# Substitutions in a nanobody against a bacterial ABM domain-containing protein

Target, a bacterial ABM domain-containing protein: MPSAVEITTFRLTPGLTLDAFIAANADIDPWLQTQPGFISRHICLREDGVVVDMLLWDSVEAGHRAANGVTTEMAASPVHAAIDQSTVTWTIAEARHVVIRR

Starting nanobody, numbered sequentially along the chain: EVQLVESGGGLVQPGRSLTLSCAASGFTGNTGYMGWYRQAPGKQRELVAAISDTGTLYIDSVRGRFTISRDNAKNSIYLQMNSLRPEDTALYYCARQEWLPEPFTYKYYWGQGTQVTVSS

Here is the predicted structure of the unmutated complex.
């Protein structure tokens, strides 16, 4: 089954660091582990200060279900306060070519 | 219909403590986070702390000094502010975030604010 790549970019709310944002995911990380199709999550900070949040899913449908869950099942998470919501860009796409280290 | 009412602000000396309270009404369930924000004159409104059933978040400048808490029975949140510094002087707002049906859209509800002034 083809995998999917979810990429979310955003800026943090003023006064927060990336480390504080990562710590705020204490409720999100275990919730993600329960999501069907979850593979991995990578949180990065670009040099221009934009956070890149990349998740791998076993399907696009799994990613869409979880994305809806983050604003419903996890709607109350304080992680949302860490994000400048006006700067969020979200995409998900099927991986059509994958190379994994042998 | 929805209301957020802050109280507990005042004038205090550096090193002292205050407790802010926010009573919420007109909200149903636990559909978003609640938090405290502050705005000093000439500055942007900034997050101070946020709370939900699942966790808390503090900005770095207040971690270890401020504690956010919630009483679900009273539909209220609190901010215990210890070791206050002049830089904490600001109008403090209670806020609640709600998600809207459109993807990644949201709305904030704000109280009118309570003034905290820290000076000698």
């Amino acid at each position: 089954m083809p995998s999917a790549v979810e990429i979310t970019t955003f800026r943090l709310t003023p006064g927060l660091t990336l480390d504080a944002f990562i710590a705020a995911n204490a409720d999100i990380d275990p919730w993600l582990q329960t999501q069907p199709g979850f593979i991995s999550r990578h949180i990065c900070l670009r040099e221009d200060g934009v956070v890149v949040d990349m998740l791998l899913w076993d399907s696009v449908e799994a990613g869409h279900r979880a994305a809806n869950g983050v604003t419903t099942e996890m709607a109350a998470s304080p992680v949302h306060a860490a994000i400048d919501q006006s700067t969020v860009t979200w995409t998900i796409a099927e991986a059509r070519h994958v190379v994994i280290r042998r | 219909e929805v209301q957020l009412v802050e109280s507990g602000g005042g004038l205090v000396q550096p090193g002292r403590s205050l407790t802010l309270s926010c009573a919420a009404s007109g909200f149903t369930g636990n559909t978003g986070y609640m938090g405290w924000y502050r705005q000093a004159p000439g500055k942007q409104r900034e997050l101070v702390a946020a709370i939900s059933d699942t966790g808390t978040l503090y900005i770095d400048s207040v971690r270890g000094r401020f504690t956010i808490s919630r009483d679900n029975a009273k539909n209220s949140i609190y901010l215990q502010m210890n070791s206050l510094r002049p830089e904490d002087t600001a109008l403090y707002y209670c806020a609640r975030q709600e998600w809207l049906p459109e993807p990644f859209t949201y709305k904030y509800y704000w109280g009118q604010g309570t003034q905290v002034t820290v000076s000698s």

All structures and binding effects here are computed predictions, untested by experiment.

## CDR1 and CDR2 around target residues 74–81

What is the expected effect of the nanobody substitutions Y33G+Y58F? Binding should fall sharply against the reference, meaning the best design so far, here the starting nanobody. Binder Y33 originally rests against target H80 and A81, while Y58 grazes target L16. The candidate cannot be placed reliably, perhaps because glycine removes a supporting ring.

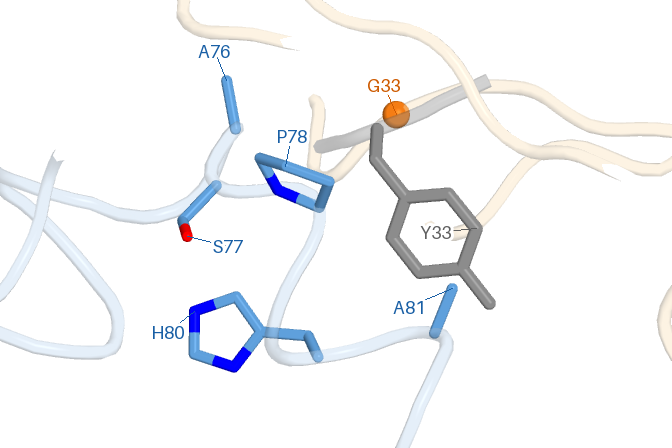
Y33G beside target A76, H80 and A81, with the old side chain gray, the new residue orange and target residues blue. Each close-up shows one of several predicted models, with close polar atoms joined by dashes; only those that persist from model to model count as bonds in the text.

Does G32W+T54H weaken or strengthen binding? It is predicted to weaken it. Binder H54 keeps threonine's hydrogen bond to target D27 and adds contact with target M74, A76 and S77. W32 finds no lasting partner, so bulk replacing a flexible glycine may outweigh those gains.

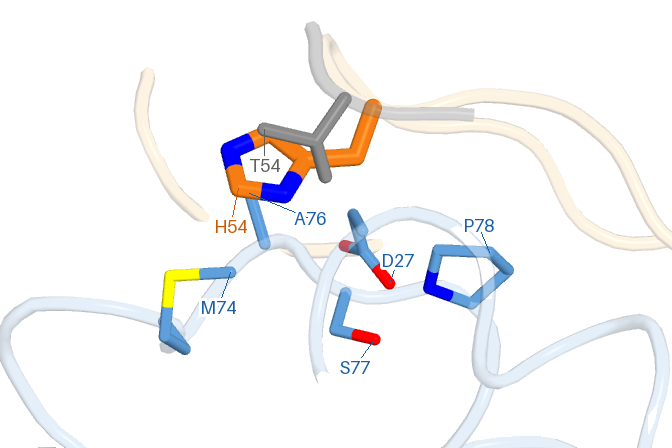
T54H near target D27, M74, A76 and S77.

Should S52F+Y106K bind worse than the reference? Yes, it is expected to bind far worse. In the reference, binder S52 hydrogen-bonds to the backbone of target A76, and Y106 lies against target Q85. No dependable binding arrangement emerges for the candidate; phenylalanine may be too large for serine's place.

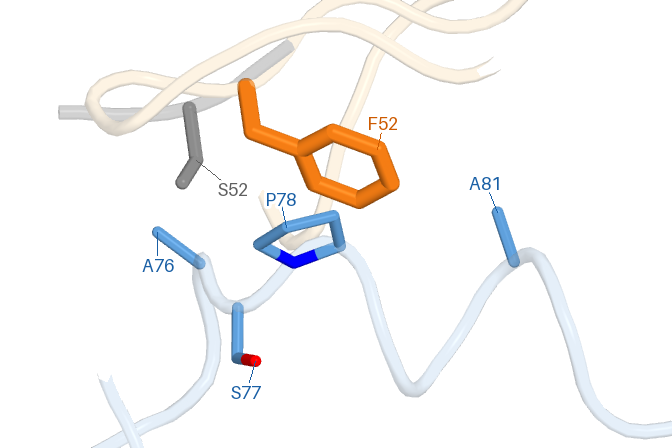
S52F near target A76, S77, P78 and A81.

## CDR3 and CDR1 around target H80

How should T56A+Y106K affect binding? It is expected to enhance it, and both substitutions enter the reference. Binder position 56 still only brushes target P78. The long, flexible K106 hydrogen-bonds to target Q85 and the backbone of H80 and I83, and binder F104 gains a backbone hydrogen bond to target Q85. Lysine's acceptance here points to S52F as the previous candidate's problem.

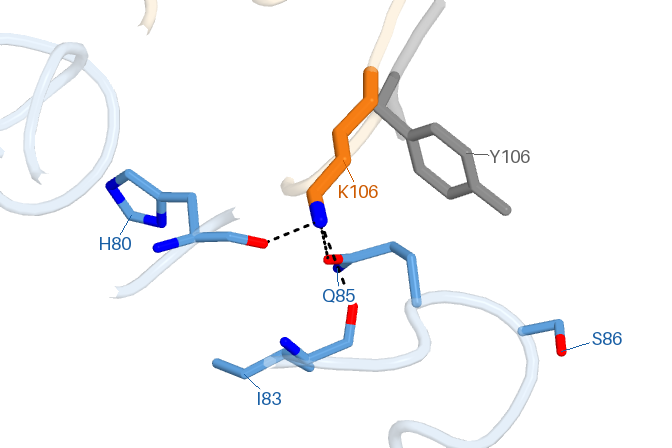
Y106K beside target H80, I83 and Q85.

Is binding stronger or weaker with T54R+W99Y? The prediction is much weaker, although binder R54 forms a salt bridge with target D27. Y99 still meets target T71, A75 and H80 but lacks tryptophan's hydrogen bond to the A75 backbone. Binder F104 also loses its bond to target Q85, suggesting a less well seated CDR3.

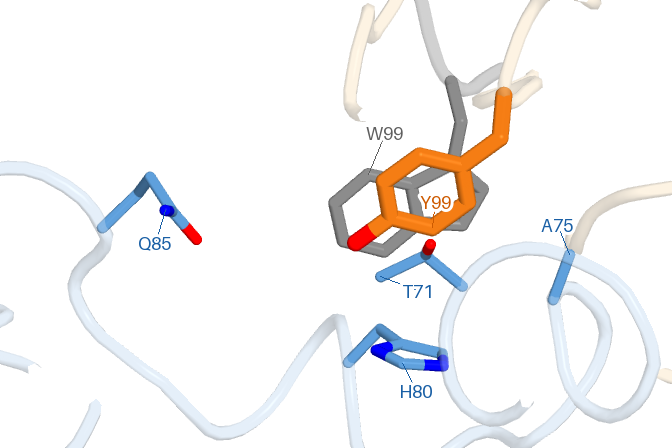
W99Y among target T71, A75, H80 and Q85.

Would G32S+Y33F bind worse than the reference? Yes, far worse, by prediction. Binder S32 gains a hydrogen bond to the backbone of target A75, and F33 keeps the ring contacts with target H80 and A81. These contacts do not explain the decline.

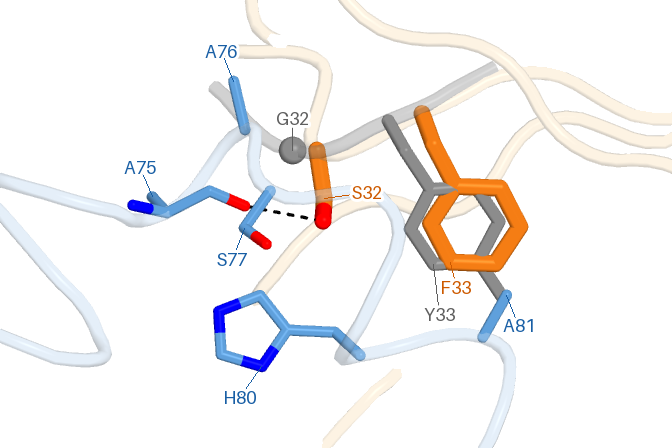
G32S+Y33F beside target A75, A76, H80 and A81.

## CDR2 and neighboring loops around target P78

What should G55L+Q97M do to binding? It should enhance it, and the pair is carried forward. Where glycine only skirted target P78, binder L55 nestles against target A24, A26 and P78. Position 97 stays marginal to the interface. Covering that nonpolar patch plausibly outweighs the hydrogen bonds lost from binder S52 to target A76 and from binder T54 to target D27.

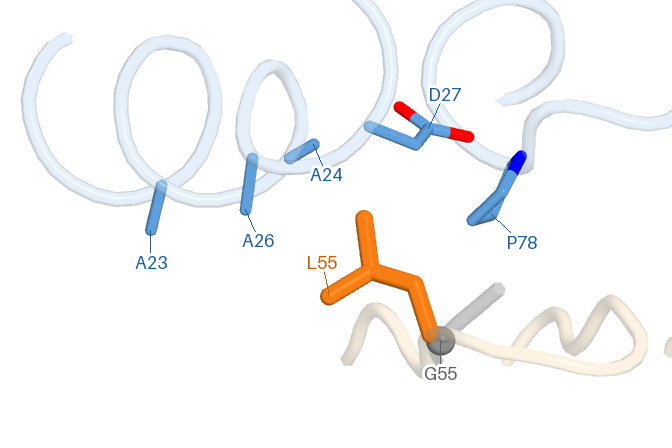
G55L beside target A24, A26, D27 and P78.

Does L55N+W99H strengthen or weaken binding? Modelled binding weakens. Binder N55 hydrogen-bonds to the backbone of target A24 but keeps only P78 among leucine's packing partners. H99 preserves tryptophan's contacts, while binder F104 leaves target A67 and T71. Both replacements are more polar, so reduced hydrophobic burial is a possible cause.

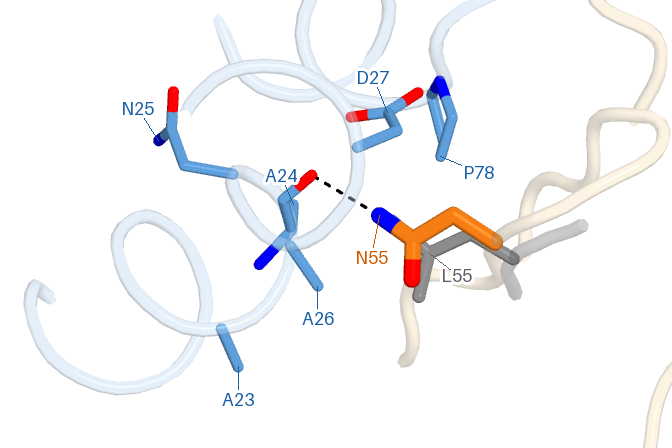
L55N near target A24, A26 and P78.

Is G32T+S52Y likely to bind worse than the reference? Yes, it is predicted to bind much worse. Binder T32 meets target A76, and Y52 spans target A76 and P78, but binder F104 loses target A67. The added bulk may shift the nanobody unfavorably.

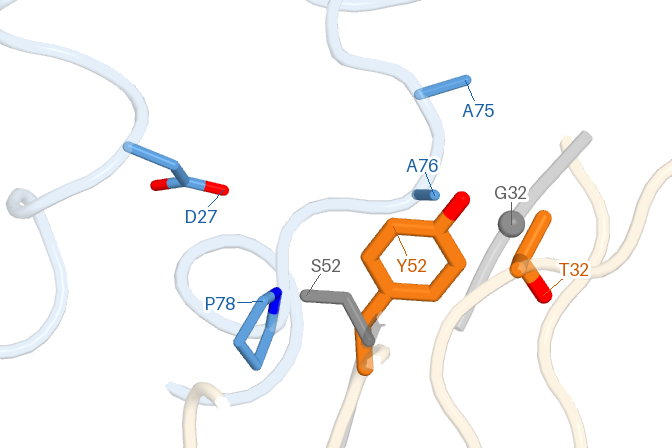
G32T+S52Y near target D27, A75, A76 and P78.

What effect is expected from T31I+S52K? Binding should diminish. Binder I31 has no stable contact, while K52 forms a salt bridge with target D27. Meanwhile, binder L55 and F104 lose target A24 and A67, respectively, and K106 loses its hydrogen bond to target Q85. Accommodating lysine may cost more than the charge pair returns.

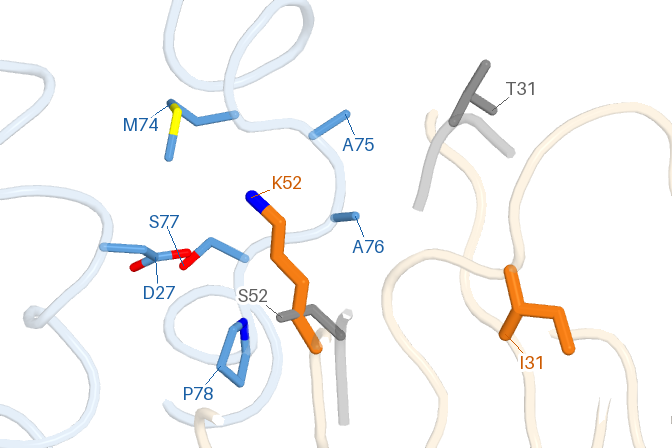
T31I+S52K near target D27, A75, A76 and P78.

## Target residues 13–16 and the CDR3 side

Does I51S+L57F tighten or loosen binding? It loosens predicted binding considerably. Binder F57 gains target A20 and A24 but gives up A81, and binder L47 and I59 lose target T13 and G15, respectively. The ring may fit less well than leucine. Position 51 hardly engages the target, though serine could disturb the nanobody's own packing.

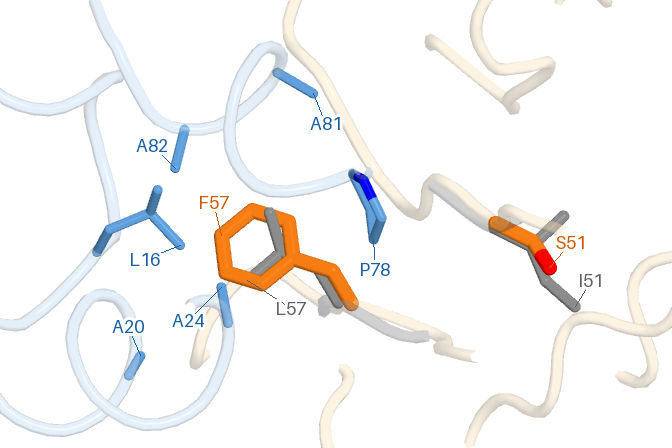
I51S+L57F with target L16, A20, A24, P78 and A81.

Should I59Y+F104L bind worse than the reference? Yes, a large loss is expected. Binder Y59 keeps target G15 but loses L16. L104 makes a backbone hydrogen bond to target Q85 yet lacks phenylalanine's packing against target A67 and T71. Either loss of nonpolar contact could be responsible.

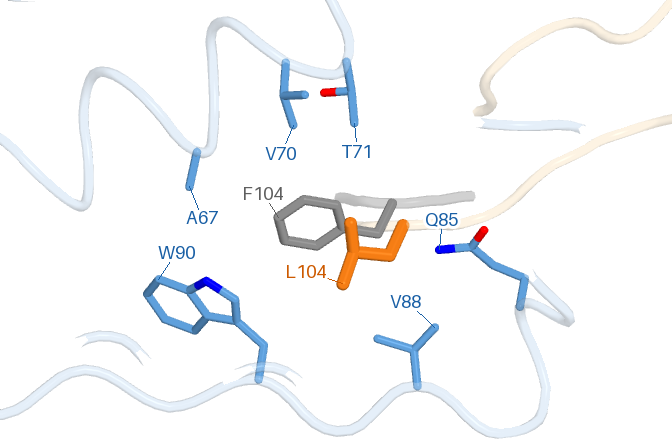
F104L with target A67, T71, Q85 and W90.

How is Y33I+Y58W expected to change binding? It should diminish it greatly. Binder I33 meets target A76, S77 and H80, while W58 only skims the surface. Binder positions 33 and 57 both lose target A81, suggesting that covering this small, nonpolar residue matters.

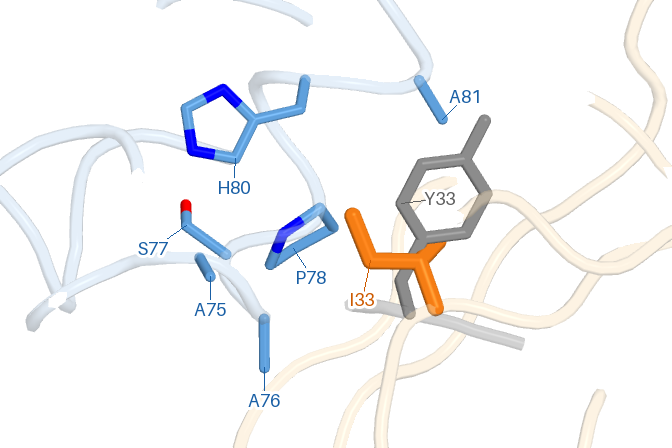
Y33I beside target A76, S77, H80 and A81.

Does T31N+K106G weaken or strengthen binding? Neither: predicted binding is about level, and the reference stays. Binder position 31 still grazes target A75, while G106 gives up lysine's hydrogen bonds to target H80 and Q85. Those bonds may be dispensable, or offset by N31 or by a new contact between binder Y33 and target A76.

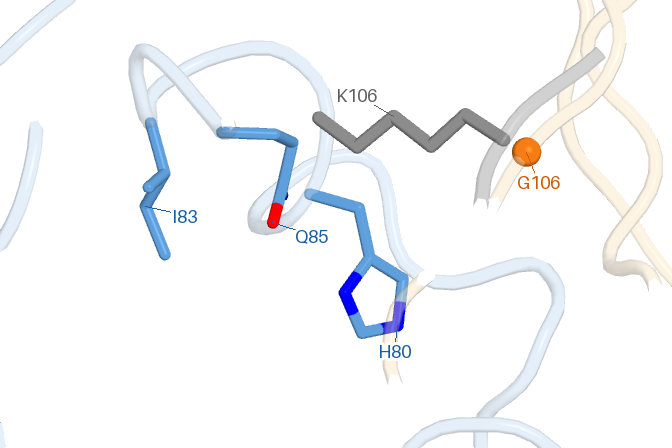
K106G near target H80, I83 and Q85.

## CDR1 and CDR2 along target residues 75–82

Would G32Y+L57Y bind worse than the reference? Yes, computed binding is far poorer. In the reference, binder G32 lies near target A75 and A76, and L57 fits among target L16, P78, A81 and A82. The candidate has no trustworthy placement, and either new ring might crowd its site.

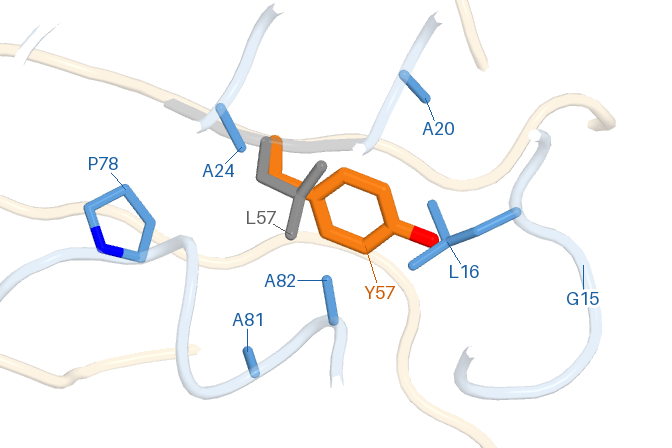
L57Y laid onto the earlier design's pose, with target L16, P78, A81 and A82.

What is the expected effect of T31N+S52G? It should enhance binding, and this candidate becomes the reference. Binder N31 lightly brushes target T71 and A75, while G52 has only faint contact with target A76 and P78. No new interaction explains the gain. Removing the serine side chain may let CDR2 settle more comfortably, though N31 could contribute.

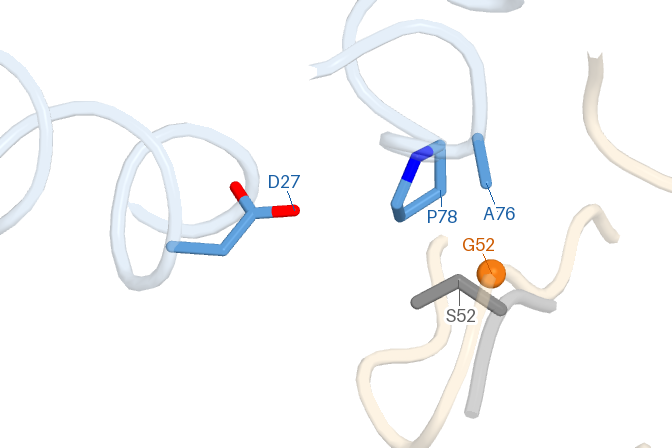
S52G near target D27, A76 and P78.

## The whole interface

The best design carries T31N+S52G+G55L+T56A+Q97M+Y106K and is predicted to bind far better than the start, with a confidently modelled interface.

Its sequence: EVQLVESGGGLVQPGRSLTLSCAASGFTGNNGYMGWYRQAPGKQRELVAAIGDTLALYIDSVRGRFTISRDNAKNSIYLQMNSLRPEDTALYYCARMEWLPEPFTKKYYWGQGTQVTVSS

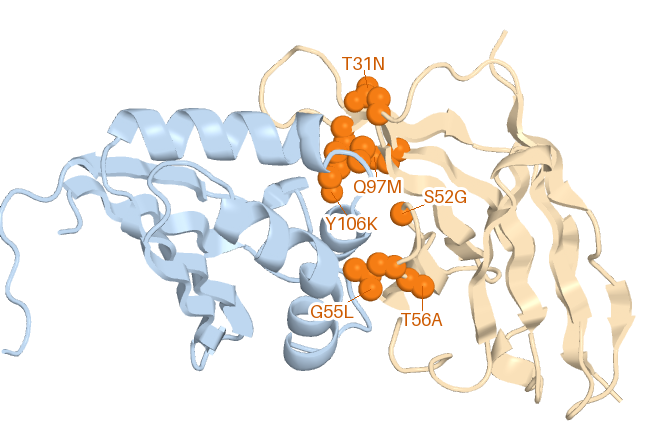
The final complex, with the target pale blue, the binder pale orange and side chains that differ from the start as orange spheres.

What does this target want from a binder? The predictions favor nonpolar coverage of its alanine-rich surface. In CDR2, that means leucine at 55 against target A24, A26 and P78, leucine at 57 against target L16, P78, A81 and A82, and isoleucine at 59 against target G15 and L16. Framework L47 and D60 add contacts with target T13 and G15, respectively.

They also favor keeping the binder's aromatic contacts: Y33 on target H80 and A81, W99 with its hydrogen bond to the target A75 backbone, and F104 on target A67 and T71. Lysine suits binder position 106 but appears optional.

Because substitutions come in pairs, individual preferences remain inferences. Still, every candidate that enlarges binder position 32 or 52, replaces Y33 or W99, or puts a ring at 57 is predicted to bind worse, as are both that add a salt bridge to target D27. The predictions favor glycine at 32 and 52, and avoiding extra contacts that come at the expense of the existing fit.